# Varying a nanobody against tubulin-folding cofactor B

The target is tubulin-folding cofactor B from rosids, possibly a single domain of it: MYNGTFRKFKEKLASQNPSILESKISDHYMEDLCANIKVGDRCEVEPGEKRGVVKFVGRAQSLAPGFWVGVQYDEPLGKHDGMVKGTRYFDCPPLHGAMVRPDKVKVCIE

The starting binder is a 112-residue nanobody: EVQLVESGGGLVQAGGSLRLSCVASGITISGDNMAWYRQPPGNERDWVATIDDDETLYADSVKGRFTVSRDNAKNTLYLQMNSLEPEDTATYYCWDIDNNIWGQGTLVTVSS

The two are predicted to dock like this:
């Protein structure tokens, strides 16, 4: 599940121009951005600099085509526990999990 | 134009209660992931509570004493604070996590 801001943004784009949204969502969407994101990395997620740890990197068929990053937040700032639409991508405490697009994830250097 | 405004803070004696309100304008908070944070004097902001729809979570330090709730018709988030302790003294902030909007805060001072 996206965080609410990202979900609302994507839904707004689809309502304005469905063809554009469909052409941007392929099985390779944002694959290149995953090159430097690895499970176990500390990260911050936009918006709000939500701190956490990367728990999943890959395609998530139950969500949408292309690549996703699953994050366990340090605080309960997410939407789920790692299970989304019946598919378990990772495990975390309730409301600590989010599935986000890779462009929203900044891996922490420190 | 878009803002969250907290109210209901003030001076209260230990053991007392306060109810904080967070009124949203320019956005609708129904269905949003919302949180309360607090910043004790001279310290960083600490997470207090989160609500997503009807699912709620609390920091261990406030569990059993604080209750977060939301009135969608009034576009308002609440924090009911009972059995207040001096350690609860802080500026309390609401945060619409989904829209990344913070309120300006309301000061709660708990005297012994």

The site consists mostly of target loops: P47 and G48, the stretch E75, P76, L77, G78 and K79, and P94 and L95. Strand residues K50 and H96 complete it. Prolines and leucines offer nonpolar surface, with charged side chains close by. The starting nanobody meets this surface with all three CDRs and with framework residues Y37 and W47. Numbering runs sequentially along each chain, without an antibody scheme.

All structures and effects described here come from prediction, not measurement. Each variant is built on the best design so far, the baseline, and compared with it.

## 1. Positions 52 and 55

With D to R at position 52 and E to T at position 55, both in CDR2, predicted affinity exceeds that of the starting design. D52 forms a salt bridge with target K79 and packs on target L95, whereas R52 packs against both. T55 keeps the L95 contact of E55. Binder D98 also loses its bridge to K79, so the gain comes despite lost charge pairing. Both mutations enter the baseline.

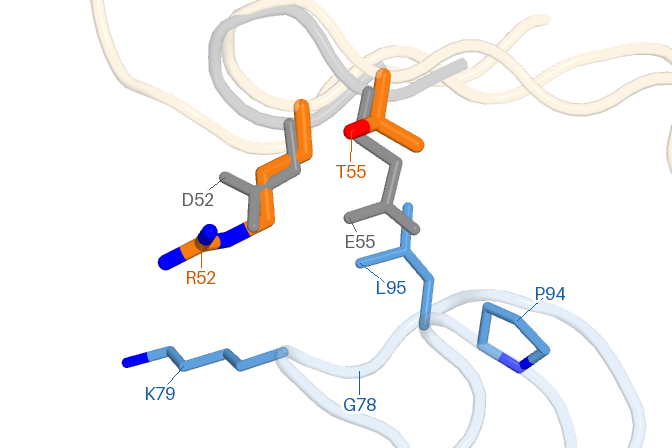
D to R at position 52 and E to T at position 55 near target K79 and L95, with old side chains gray, new ones orange and target residues blue. These views use one predicted model apiece and draw its polar contacts as dashes; some don't hold up in repeat predictions, and the text doesn't count them.

## 2. Positions 53 and 97

Relative to the baseline, D to L at position 53 and I to V at position 97 make a better predicted binder. Neither residue at 53 steadily touches the target, and in CDR3, V97 packs on target L77 as I97 does. Binder N33 gains packing on L77 and a hydrogen bond to the target P76 backbone. The loop may seat better, though neither mutation can be credited alone. Both are kept.

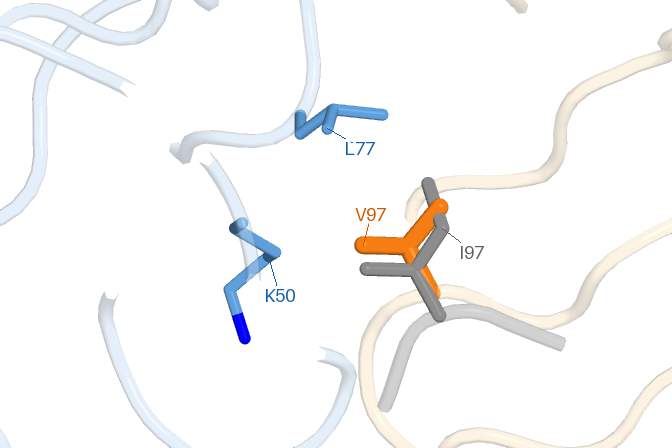
I to V at position 97, with target K50 and L77.

## 3. Position 50

The variant with T to M at position 50 looks like a far worse binder in the prediction. T50, in CDR2, packs on target P76 and hydrogen-bonds to its backbone. Methionine is longer and has no hydroxyl, which probably suits this close contact poorly, but no reliable binding geometry emerges to check. T50 stays.

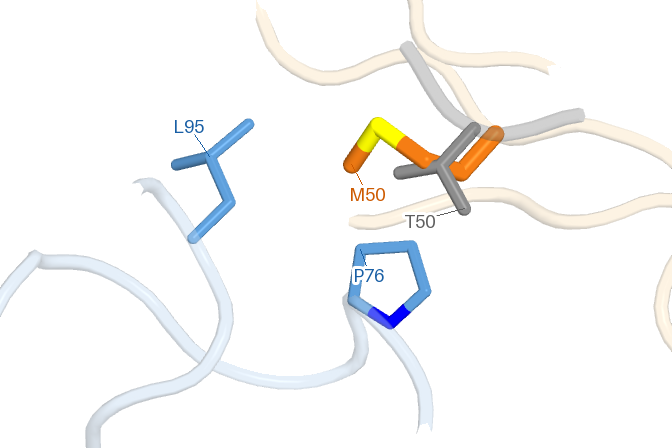
T to M at position 50, with target P76 and L95.

## 4. Position 55

With T to D at position 55, computed binding greatly underperforms the baseline. T55 rests against target L95, while D55 only grazes it, and a short carboxylate is plausibly a poor partner for leucine. Binder N33 and Y37 also stop packing on target L77, and N33 trades its backbone hydrogen bond at P76 for one at L77. The baseline keeps T55.

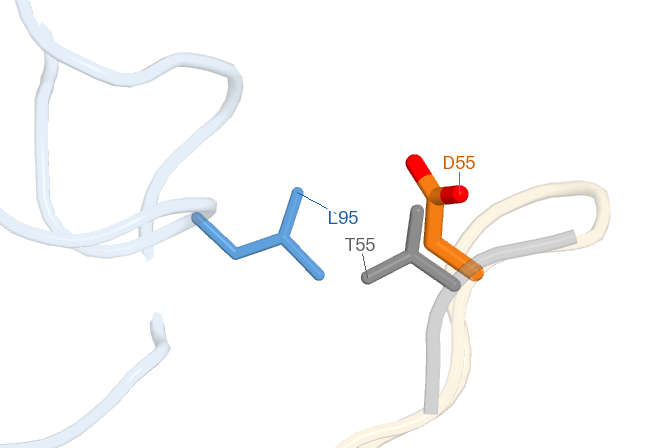
T to D at position 55, with target L95.

## 5. Positions 33 and 50

N to S at position 33 with T to E at position 50 is predicted to make a much looser binder. In the baseline, N33 of CDR1 hydrogen-bonds to the target backbone at P76 and G78, and T50 at P76. The variant has no dependable placement. Glutamate may be unwelcome beside backbone carbonyls, but the two effects cannot be separated. Neither mutation is kept.

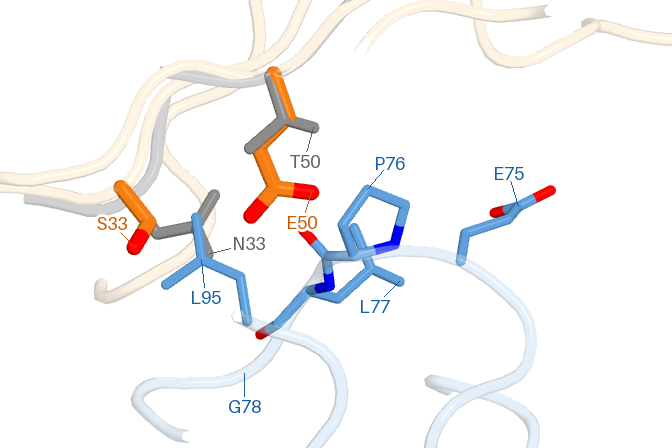
N to S at position 33 and T to E at position 50, laid onto the earlier design's pose beside target P76, L77 and G78.

## 6. Positions 33 and 95

With N to H at position 33 and W to M at position 95, predicted affinity trails the baseline by a wide margin. H33 holds on to target L77 and the P76 backbone but lacks the hydrogen bond to G78. In CDR3, M95 still packs on L77, though with less surface to offer than tryptophan. Binder Y37 loses L77 and T50 loses its P76 hydrogen bond, suggesting a disturbed fit along the loop. The baseline stands.

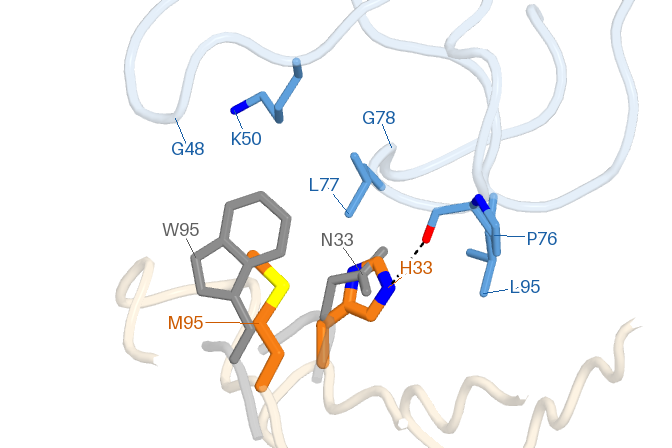
N to H at position 33 and W to M at position 95, with target K50, P76, L77 and G78.

## 7. Positions 33 and 100

Relative to the baseline, N to F at position 33 and N to I at position 100 give a far poorer predicted binder. Phenylalanine cannot make the side-chain hydrogen bonds of N33, and isoleucine replaces the CDR3 asparagine that lies against target P47. The complex is too uncertain to show which matters. Both are dropped.

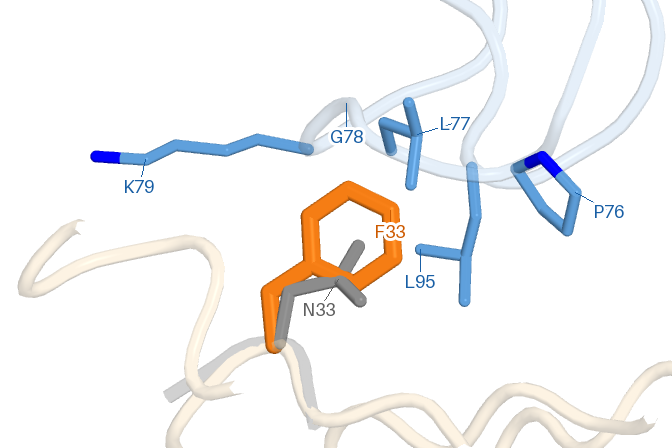
N to F at position 33, laid onto the earlier design's pose beside target P76, L77 and G78.

## 8. Positions 52 and 100

The variant with R to V at position 52 and N to Y at position 100 is modelled as a much worse binder, and its position on the target is unresolved. Valine may be too short to span target K79 and L95 as R52 does, or tyrosine may crowd target P47. The baseline is unchanged.

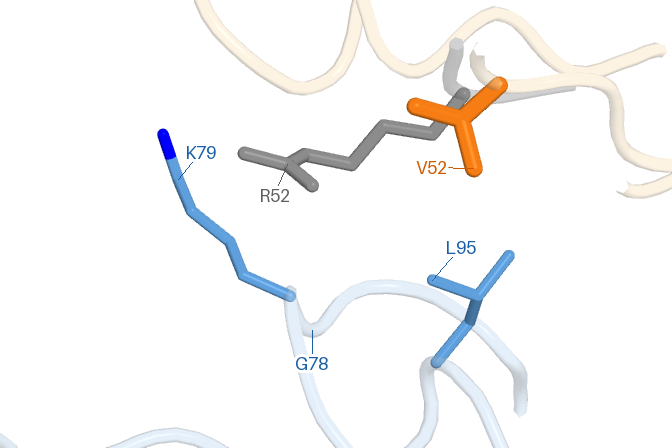
R to V at position 52, with target G78, K79 and L95.

## 9. Position 31

With G to D at position 31, predicted binding roughly parallels the baseline. Neither residue at this CDR1 position makes lasting contact with the target, which probably explains why the added charge matters little. G31 is retained.

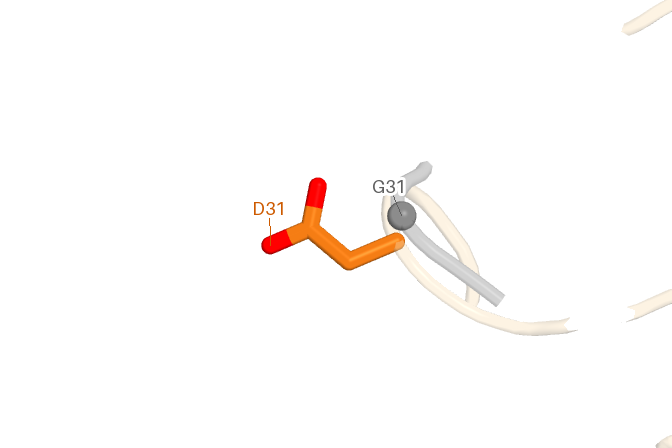
G to D at position 31, with no target residue near enough to draw.

## 10. Positions 57 and 98

L to Y at position 57 with D to N at position 98 is expected to loosen binding greatly. L57, in CDR2, packs on target P76 and L95, while D98 only brushes target K79. That makes the bulkier tyrosine the likelier cause, although no trustworthy complex is available to confirm it. Neither is adopted.

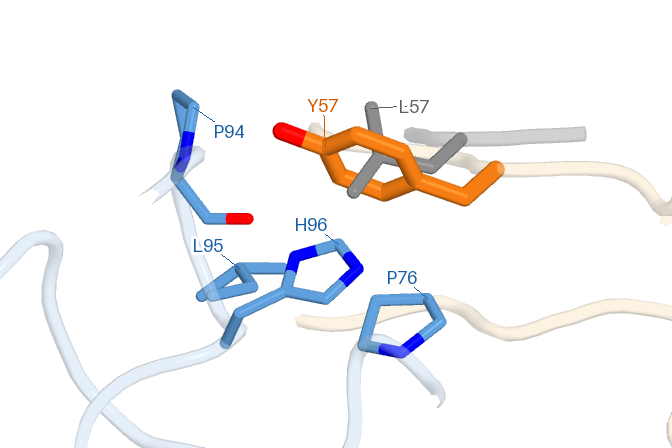
L to Y at position 57, with target P76, P94, L95 and H96.

## 11. Position 33

The predicted affinity conferred by N to T at position 33 exceeds that of the baseline. T33 preserves the packing on target L77 and the hydrogen bond to the G78 backbone, while giving up the one to P76. Its compact pairing of methyl and hydroxyl may fit this spot better than an amide, even with less hydrogen bonding. T33 joins the baseline.

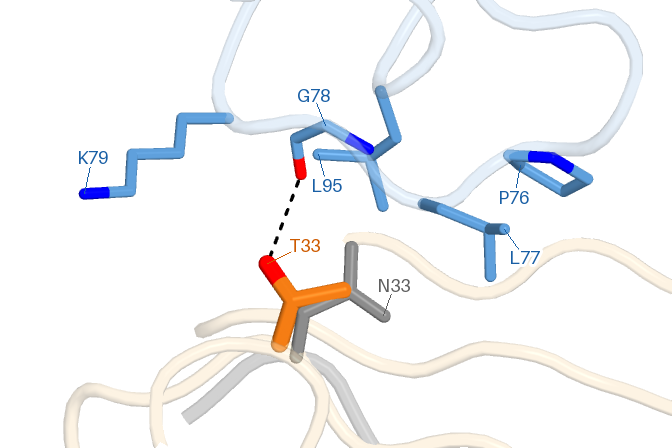
N to T at position 33, with target P76, L77 and G78.

## 12. Position 95

Relative to the baseline, W to E at position 95 makes a far poorer predicted binder. Binder W95 packs against target K50 and L77, whereas E95 hardly reaches L77 and forms no salt bridge with K50. This patch appears to need a broad nonpolar face more than a complementary charge. W95 stays.

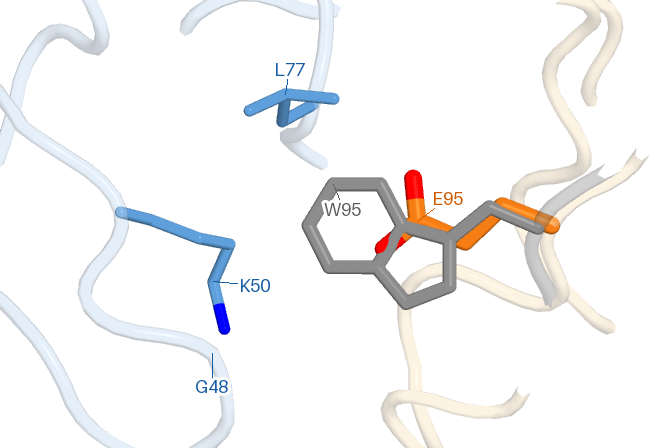
W to E at position 95, with target G48, K50 and L77.

## 13. Positions 55 and 57

The variant with T to G at position 55 and L to A at position 57 looks far worse in the prediction. Both original side chains cover target L95, and L57 also meets P76. Trimming them presumably removes much of that packing, though no convincing arrangement of the complex is found. Both mutations are discarded.

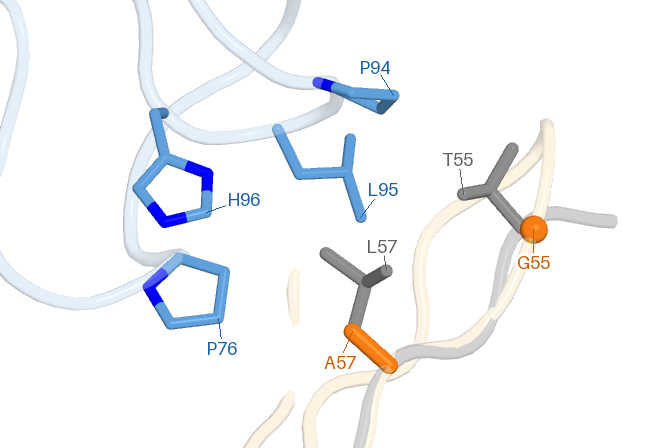
T to G at position 55 and L to A at position 57, laid onto the earlier design's pose beside target P76 and L95.

## 14. Positions 52 and 98

With R to G at position 52 and D to K at position 98, computed binding underperforms the baseline. G52 loses the packing on target K79 and scarcely meets L95. K98 skims target P47, where D98 skims K79. Losing the arginine's surface is a plausible cause, but the charge reversal may contribute. The baseline holds.

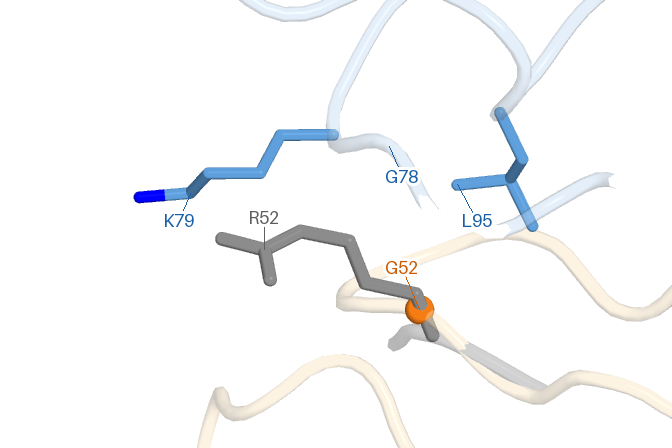
R to G at position 52, with target G78, K79 and L95.

## 15. Position 52

Reverting R to D at position 52 is predicted to make a much looser binder. D52 packs on target L95, and both D52 and D98 regain salt bridges to target K79. Binder T33, however, now hydrogen-bonds to K79 and abandons L77 and the G78 backbone. The charge pairs apparently do not repay that lost grip. This single change shows that arginine matters in this background, and R52 stays.

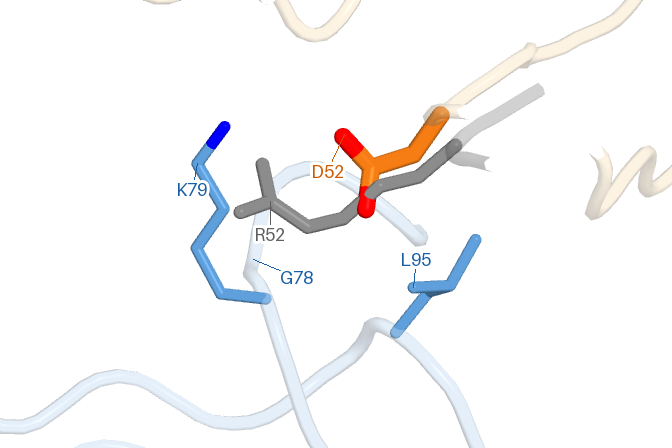
R to D at position 52, with target G78, K79 and L95.

## 16. Positions 52 and 57

With R to V at position 52 and L to F at position 57, predicted affinity falls far below the baseline. F57 still packs on target P76 and L95, but V52 retains only L95. Binder D98 again bridges to target K79, T33 again loses L77 and G78, and Y37 stops packing on target E75. The resemblance to variant 15 points toward the missing arginine, without clearing F57. Neither is kept.

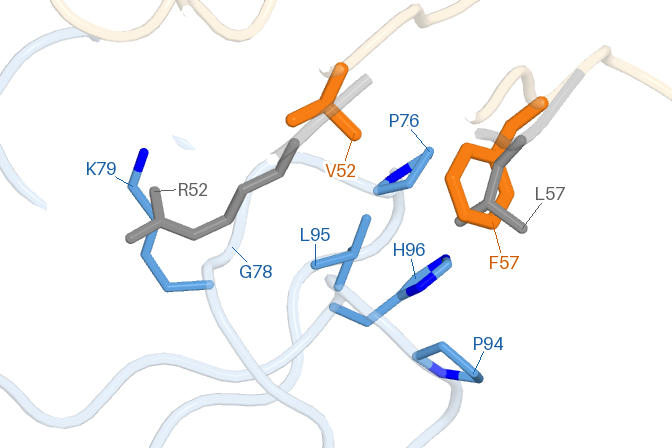
R to V at position 52 and L to F at position 57, with target P76, K79 and L95.

## What the target wants

The best design is variant 11, carrying T33, R52, L53, T55 and V97. It has a confidently modelled interface and is predicted to bind far better than the start: EVQLVESGGGLVQAGGSLRLSCVASGITISGDTMAWYRQPPGNERDWVATIRLDTTLYADSVKGRFTVSRDNAKNTLYLQMNSLEPEDTATYYCWDVDNNIWGQGTLVTVSS

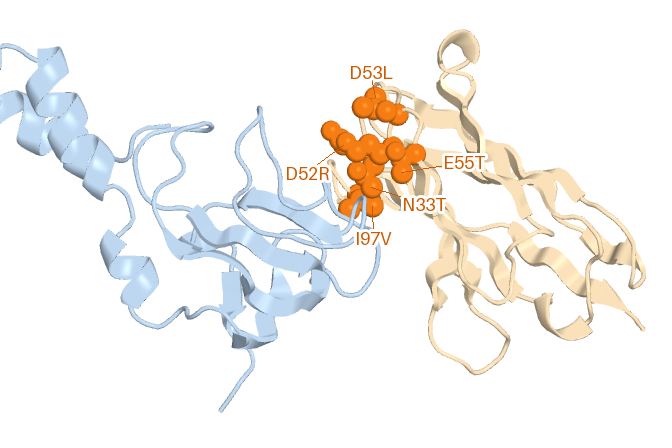
The final complex, with the target pale blue, the binder pale orange and side chains that differ from the start as orange spheres.

The predictions favor a close grip on the target loop from E75 to K79. Small hydroxyl-bearing side chains suit its backbone, with binder T33 bonding to G78 and T50 to P76. Nonpolar surface suits target L77 and K50, supplied by binder W95 and V97. Framework Y37 hydrogen-bonds to E75, W47 packs on E75 and P76, and N100 meets P47, though none of these is tested alone.

Around target L95, the predictions favor a long arginine at binder position 52, which also lies against K79, an uncharged threonine at 55 and a leucine at 57. They disfavor acidic residues at 52, 55 and 95, even where a target lysine invites a salt bridge, and longer side chains at 50. Rings at 33 or 57 also fare badly, though only alongside other mutations.